Substitutions in a minibinder against Mini-ribonuclease 3

Target, Mini-ribonuclease 3: MEKTELVTMSPLVLAYLGDTVYETYIREYLIRQNTQRKVNDLHKLAIKYVKAKAQATIIHEIEIELTEEESKIYKRGRNQKSNTSPKNADIIDYKHATGFEALVGYLYLNNEIERLQYIINKGIKIIERDM

Starting binder, 87 residues: MYEKLKEIFIKKVKENAPFLVKELEDPYFIENAIYGLEDVYKYLDPTDEEILKKLAYSVAENMELSEEQYKQAEQAFVETMKEFLAQ

Structure prediction before any mutation:
Amino acid sequence: MEKTELVTMSPLVLAYLGDTVYETYIREYLIRQNTQRKVNDLHKLAIKYVKAKAQATIIHEIEIELTEEESKIYKRGRNQKSNTSPKNADIIDYKHATGFEALVGYLYLNNEIERLQYIINKGIKIIERDM
Amino acid sequence: MYEKLKEIFIKKVKENAPFLVKELEDPYFIENAIYGLEDVYKYLDPTDEEILKKLAYSVAENMELSEEQYKQAEQAFVETMKEFLAQ
Repeated sequence: MEKTELVTMSPLVLAYLGDTVYETYIREYLIRQNTQRKVNDLHKLAIKYVKAKAQATIIHEIEIELTEEESKIYKRGRNQKSNTSPKNADIIDYKHATGFEALVGYLYLNNEIERLQYIINKGIKIIERDM
Repeated sequence: MYEKLKEIFIKKVKENAPFLVKELEDPYFIENAIYGLEDVYKYLDPTDEEILKKLAYSVAENMELSEEQYKQAEQAFVETMKEFLAQ
């Protein structure tokens, strides 16, 4: 996708895509760990990685490794005013998760797949450390 | 660049989009606006007003603005970059 579009598009649209992209990577990871897992168990396991608090934990720890460009995208997603009220998540965690998802969506649409994989792998390790 | 753009942006909001003056108290609104302006300056064509209007629209998302208010916000962003480039 062209840089003009990525810079001028809503960070919430980036997060919209990033939510799906991140969960896709997590689901593949969990399937590859054990191909005999049942769908309901995969769903329950994935929640531990994709819930807002988990994403907030990841982005807090990896923020120092972000480039200036990546950091601005994350912060714009975190900062953007939203019409939605989280019902089952802390508003602070929700904002950080939205920023993390905006970063994921950005890397995906900018075709930074190796960087995206690195960020997600690091996030997986962070979450599993606390399990 | 951040502080200079912020100074100009505050002035242009007061001149072109006074309904946004209350939003200048929100550090998240300011940060989003200025980061967008910096990225336009660094990576895009800062003389292209249509790019700046698109940026204004995305920054003001979910603020429930009227069509006239969007045009005023667009002008604040356009005029900010014009003044920044003239310095």

The site is mostly helical and joins two stretches of the target. One, near the N-terminus, presents Lys3 and the small side chains of Thr4, Val7, Thr8 and Ser10. The other runs from the acidic Glu68 and Glu69 through a basic, polar surface that includes Lys72, Lys75, Arg76, Arg78, Asn79, Gln80 and Lys81. Binder helix 3 lies along this second stretch, while the following loop and helix 4 cover the first. Every structure and every effect on binding described here comes from computation, not experiment.

The first mutant of the binder combines N32D, D39L and N62Q, and it outperforms the starting design in silico. On helix 3, Asp32 gives up a hydrogen bond to target Asn79 and forms a salt bridge with target Arg76. Leu39 loses the aspartate's salt bridge but rests against target Val7, Glu69 and Lys72, whose aliphatic portions can suit a leucine. In a binder loop, Gln62 reaches target Leu12 and leaves Asn83. The individual contributions cannot be separated, and all three substitutions enter the parent sequence, the best design so far, from which each new mutant is made.

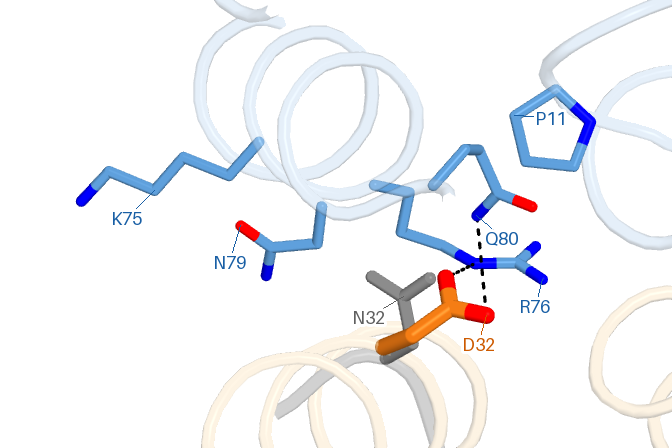
N32D is shown with the old side chain in gray, the new one in orange and target residues, including Arg76, Asn79 and Gln80, in blue. Each close-up shows one of several predicted models, with close polar atoms joined by dashes; a bond that most other predictions lack is treated as absent in the text.

The combination D32Q, Y35Q and I51T is predicted to be neutral and is not kept. Binder Gln32 loses the salt bridge to target Arg76 but still hydrogen-bonds to Gln80. Binder Gln35 trades contact with target Arg76 for a hydrogen bond to Lys72, while the binder's Thr51 only grazes target Thr4 and Thr8. New contacts may offset the lost ones.

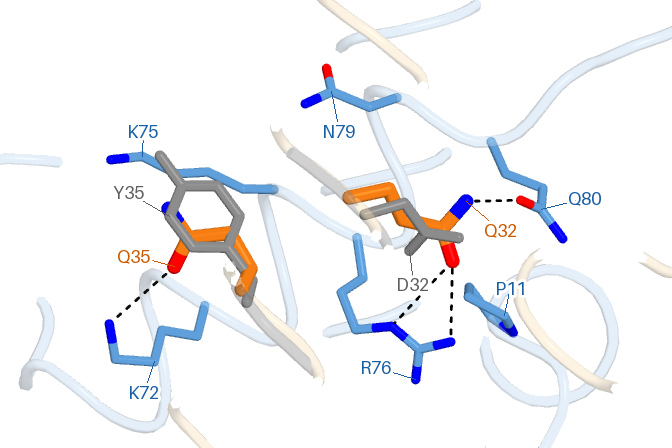
D32Q and Y35Q are shown with target Lys72, Lys75, Arg76, Asn79 and Gln80.

With L39V, K42F and E61L, predicted binding is much weaker. No reliable complex emerges, so only the old contacts offer clues. The mutant shortens the leucine beside target Val7 and removes both a salt bridge to target Glu68 and a hydrogen bond to target Ser10. Any of these could matter, and the parent sequence stands.

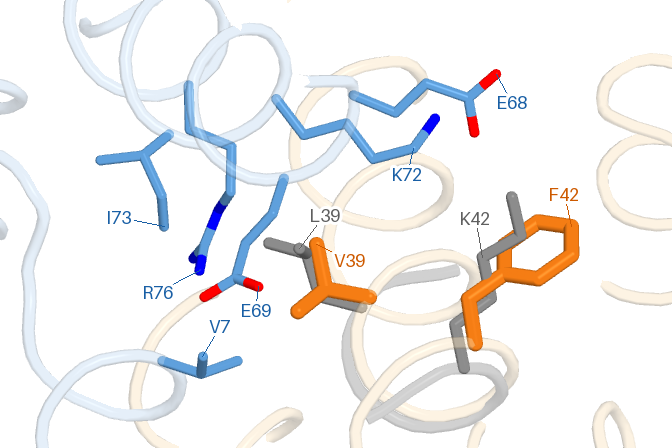
L39V and K42F are shown near target Val7, Glu68, Glu69 and Lys72.

The pair K42E and K53R is predicted to be beneficial. The charge reversal on helix 3 moves the salt bridge of binder position 42 from target Glu68 to target Lys72, although the new carboxylate lies near the like charge of Glu68. Binder position 53, on helix 4, has no persistent target contact as either residue. The new pairing is a plausible but unisolated cause, and both substitutions are carried forward.

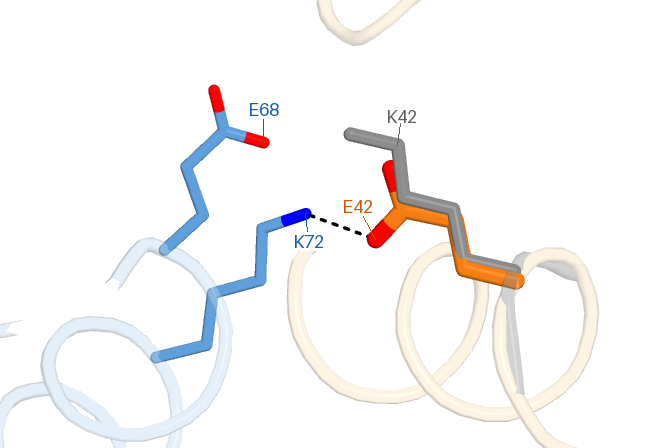
K42E is shown with target Glu68 and Lys72.

When L44D and K54S are introduced, the modelled interface deteriorates. Leu44, in the binder loop after helix 3, nestles against target Lys3, Thr4 and Val7, whereas aspartate makes no lasting contact. Binder Ser54 also scarcely reaches target Thr8, on which the longer lysine rested. Lost nonpolar contact with the target's N-terminal helix probably outweighs the contacts gained by binder Leu55 and Ser58, and neither substitution is kept.

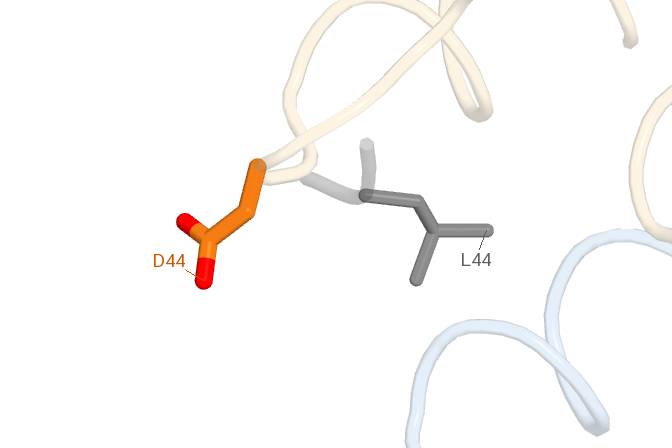
L44D is shown with the old binder laid onto the new pose.

A mutant carrying D32N, E42K and K71E performs about as well as the parent sequence in silico and does not replace it. Binder Asn32 hydrogen-bonds to target Arg76 and Gln80, binder Lys42 returns to target Glu68, and position 71 on helix 5 stays out of steady contact. Binder Lys54 also gains a salt bridge to target Glu5. Because two earlier substitutions are undone at no net cost, neither acidic side chain appears indispensable.

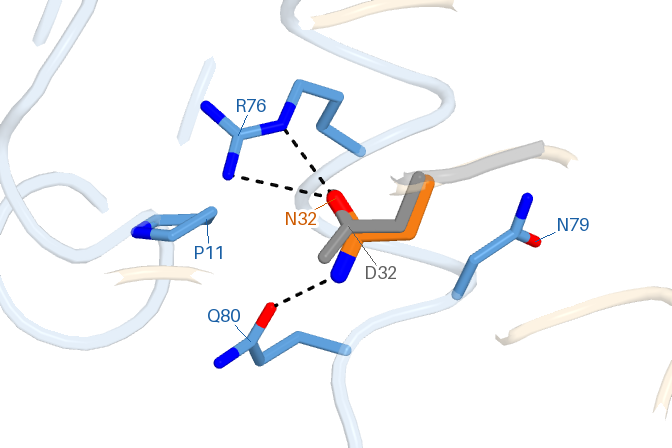
D32N is shown with target Arg76, Asn79 and Gln80.

Together, E38A and L44F are predicted to be strongly deleterious and are discarded. The binder can no longer be placed with confidence. Alanine at 38 cannot keep the salt bridge to target Lys72, and a rigid ring at 44 may fit poorly where leucine met target Lys3, Thr4 and Val7, but either change could be responsible.

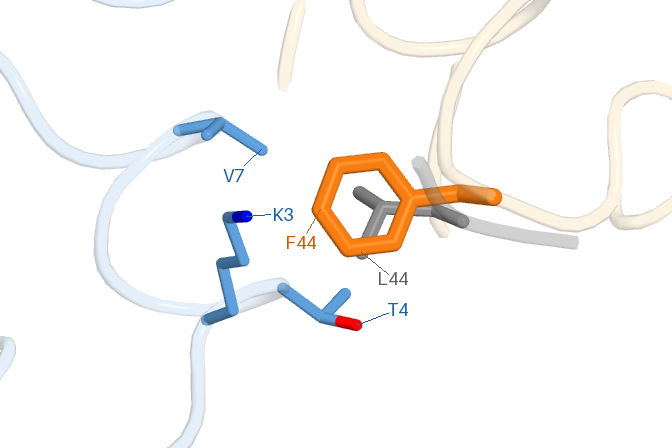
L44F is shown with target Lys3, Thr4 and Val7.

The mutant with E23A, L44G and E61L underperforms in silico and is set aside. Binder Ala23, on helix 2, loses the salt bridge to target Lys81. Binder Gly44 has no side chain to cover target Thr4 and Val7, and binder Leu61 merely brushes target Ser10, to which glutamate was hydrogen-bonded. The result fits a need for leucine at 44, though the polar losses may also count.

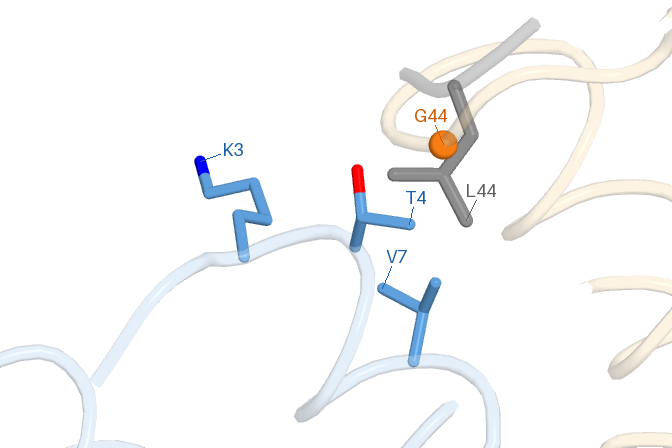
L44G is shown with target Lys3, Thr4 and Val7.

After E23P and L39D, predicted binding is far weaker, with no dependable arrangement of the two chains, and the parent sequence is retained. Proline removes the charge that paired with target Lys81 and may distort binder helix 2. Aspartate at 39 was accommodated in the starting design, but it now sits a helical turn from binder Glu42 and might crowd negative charge near target Glu69.

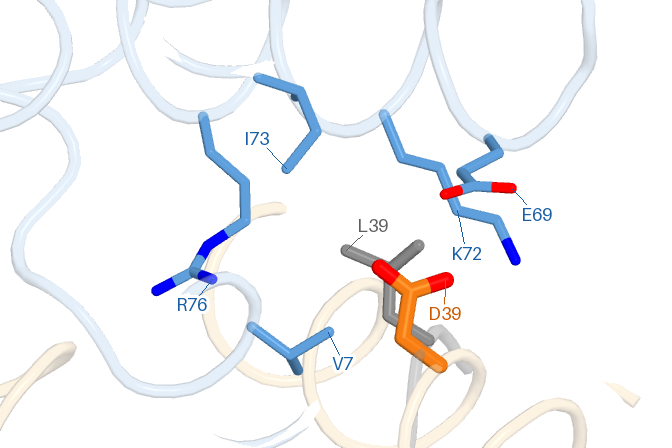
L39D is shown among target Val7, Glu69, Lys72, Ile73 and Arg76.

With Y43L and A60I, the modelled interface improves. At the end of helix 3, binder Leu43 keeps the tyrosine's contact with target Glu69 and also meets target Lys3, so it touches both stretches of the site. Ile60, on binder helix 4, makes no stable target contact. Elsewhere some contacts lapse, including that of binder Leu39 with target Val7 and the hydrogen bond from binder Gln62 to the backbone of target Lys81. The contacts therefore explain the gain only in part. Both substitutions join the parent sequence.

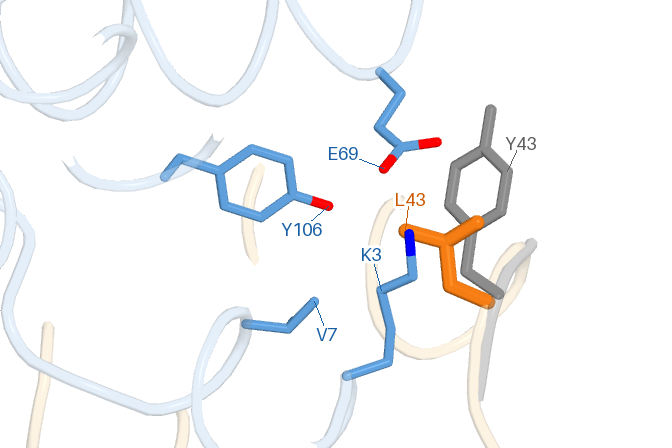
Y43L is shown with target Lys3, Val7, Glu69 and Tyr106.

The set E31Q, E42H and E61L is predicted to be harmful and is not adopted. Binder Gln31 retains the hydrogen bond to target Asn79 but lacks the charge to pair with target Arg78. Binder His42 lets go of target Lys72, and binder Leu61 lies against target Ser10 without hydrogen-bonding. Removing these carboxylates probably worsens the match to a largely basic, polar surface.

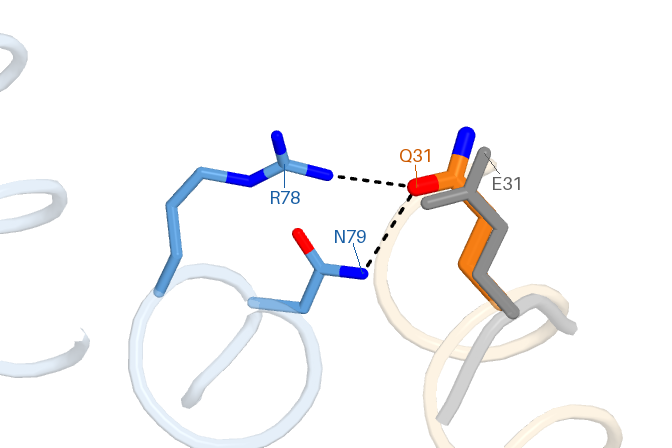
E31Q is shown with target Arg78 and Asn79.

On introducing L43Y and S58M, the modelled interface deteriorates sharply. Binder Tyr43 gives up the contact with target Lys3. On helix 4, the small Ser58 hydrogen-bonded to target Arg76, whereas methionine spreads across target Thr8, Met9, Ser10 and Pro11. Binder Asp32 also fits less closely against target Arg76, and binder Glu61 loses its bond to target Ser10. The extra bulk may unsettle its neighbours, so that touching more of the target brings no benefit. Both substitutions are dropped.

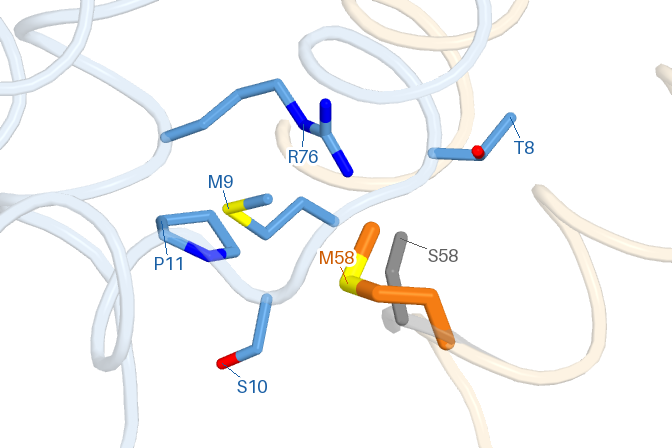
S58M is shown with target Thr8, Met9, Ser10, Pro11 and Arg76.

For I51L with E61F, both on helix 4, predicted binding is weaker, and the parent sequence is unchanged. Binder Leu51 contacts target Thr4 as isoleucine did. Binder Phe61 leans on target Ser10 but cannot reproduce the glutamate's hydrogen bond. That loss is the more visible explanation, although the altered branching at 51 could contribute.

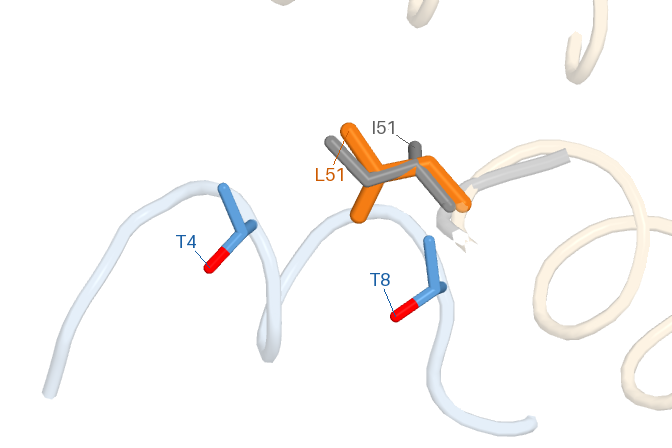
I51L is shown with target Thr4 and Thr8.

The mutant bearing E23W, E31S and I51L underperforms by a wide margin in silico and is not retained. Binder Trp23 lies against target Lys81 and binder Ser31 still hydrogen-bonds to target Asn79, but the salt bridges to target Lys81 and Arg78 are gone. Binder Leu51 again meets target Thr4, while binder Leu43 slips off target Lys3. Lost charge pairing is a likely cause, though Leu51 is common to this mutant and the previous one and cannot be cleared.

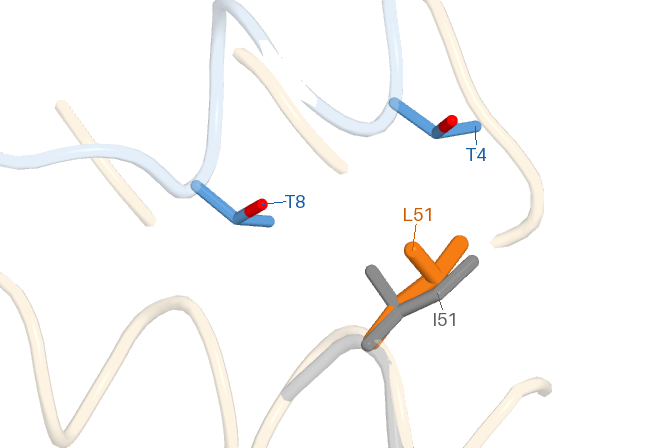
I51L is shown in this mutant beside target Thr4 and Thr8.

Combining Y35E with L44A is predicted to be deleterious, and neither is kept. The ring of binder Tyr35 spans target Lys72, Lys75 and Arg76, whereas glutamate touches only Lys72 and forms no salt bridge. Binder Ala44 holds on to target Thr4 alone. Both positions lose coverage, which suggests that adding negative charge near basic residues does not make up for lost packing.

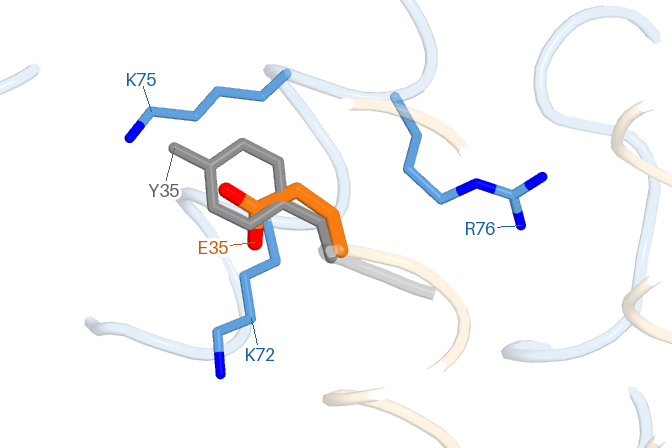
Y35E is shown with target Lys72, Lys75 and Arg76.

With Y28R and L43D on helix 3, predicted binding is weaker. Binder Arg28 keeps the tyrosine's contacts with target Asn79 and Lys95 but brings a positive charge close to that lysine. Binder Asp43 touches target Lys3 but lies near the acidic target Glu69. Repulsion at either position could explain the result, and the parent sequence stays in place.

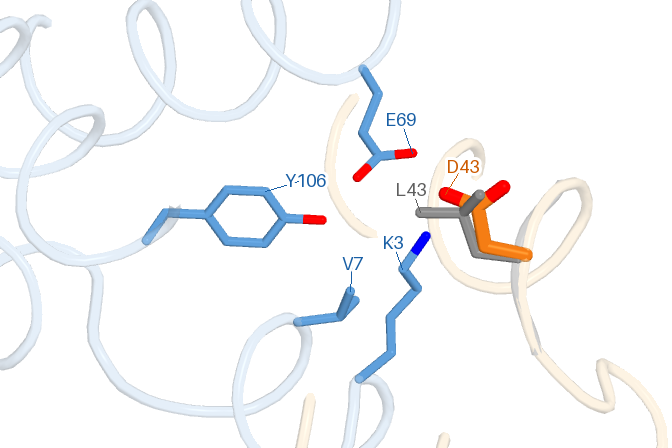
L43D is shown with target Lys3, Val7, Glu69 and Tyr106.

The substitutions E23Y and E38L are predicted to be harmless, though without a gain they are not adopted. Binder Tyr23 disengages from target Lys81, and binder Leu38 stays against target Lys72 without a salt bridge. Both ion pairs thus seem dispensable here, the second perhaps because binder Glu42 also pairs with Lys72. By inference, the large loss with E23W, E31S and I51L is unlikely to stem just from the missing charge at 23.

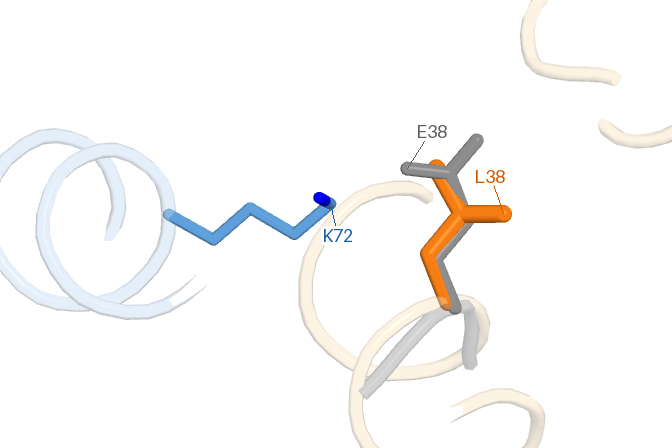
E38L is shown with target Lys72.

The combination D32I, L44E and L55K is predicted to be severely harmful and is rejected. It yields no trustworthy model of the complex. Isoleucine at 32 cannot make the aspartate's polar contacts with target Arg76 and Gln80, and glutamate at 44 puts charge where leucine covered target Val7. Binder Leu55 only skims target Val7, Thr8 and Arg76, but a lysine there might repel the arginine or disturb the binder's own packing.

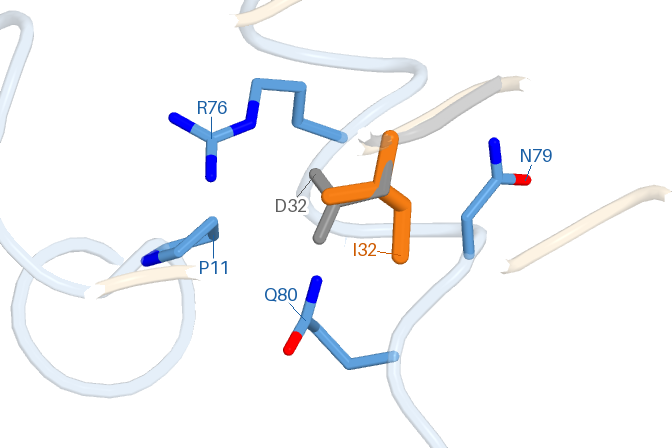
D32I is shown with the mutant laid onto the earlier design's pose, near target Arg76, Asn79 and Gln80.

A mutant with K54Y, L55Y and V59D, all on helix 4, greatly underperforms in silico and is not kept. Its placement on the target is uncertain. In the parent sequence, Lys54 rests on target Thr8, while binder Leu55 and Val59 make only glancing contact, so direct contacts explain little. Added bulk and charge may instead upset how this helix sits in the binder.

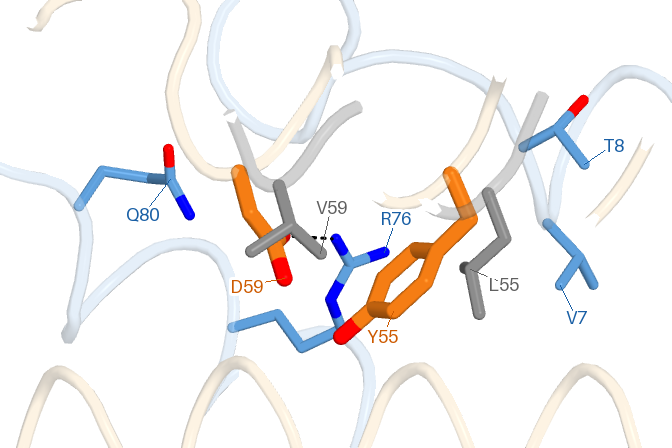
L55Y and V59D are shown with target Val7, Thr8, Arg76 and Gln80.

The best design overall carries N32D, D39L, K42E, Y43L, K53R, A60I and N62Q. It far outperforms the starting design in silico, and its interface is predicted with confidence.

Final binder: MYEKLKEIFIKKVKENAPFLVKELEDPYFIEDAIYGLELVYELLDPTDEEILRKLAYSVIEQMELSEEQYKQAEQAFVETMKEFLAQ

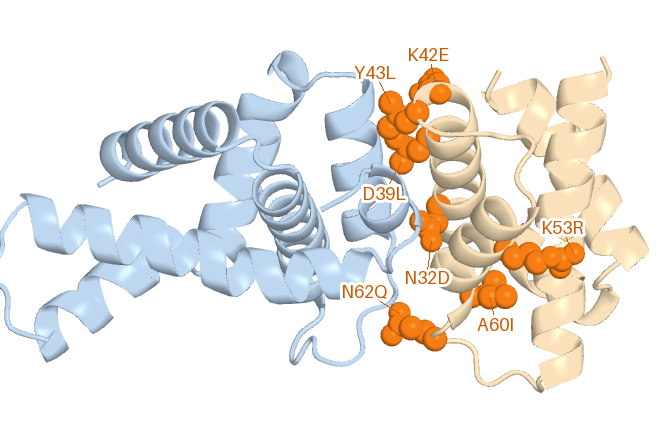
The final complex is shown with the target in pale blue, the binder in pale orange and the side chains that differ from the start as orange spheres.

Against the target's basic stretch, the predictions favor a binder helix 3 that mixes acidic and aromatic side chains. Binder Glu31 pairs with target Arg78, and binder Tyr28 and Tyr35 lie along long polar and basic target side chains. Position 32 suits a polar residue that reaches target Arg76 and Gln80, whether aspartate, asparagine or glutamine. Binder Glu38 and Glu42 pair with target Lys72, but leucine at 38 and lysine at 42 appear in neutral mutants, as do tyrosine at 23 and glutamine at 35.

Toward the target's N-terminal helix and Glu69, the predictions favor leucines at binder positions 39, 43 and 44, supported by Ile51 and Lys54. They also favor a small polar residue at 58, facing target Arg76, and glutamate at 61, facing target Ser10. Every mutant that replaces binder Glu31, Leu39, Leu43, Leu44 or Glu61 has weaker predicted binding, although each carries other substitutions too. With that caveat, the changes to avoid are shrinking or charging the leucines, adding bulk at 58, putting a hydrophobic residue at 61, introducing charge or bulk around 55 and 59, and placing like charges beside target Glu69 or Lys95.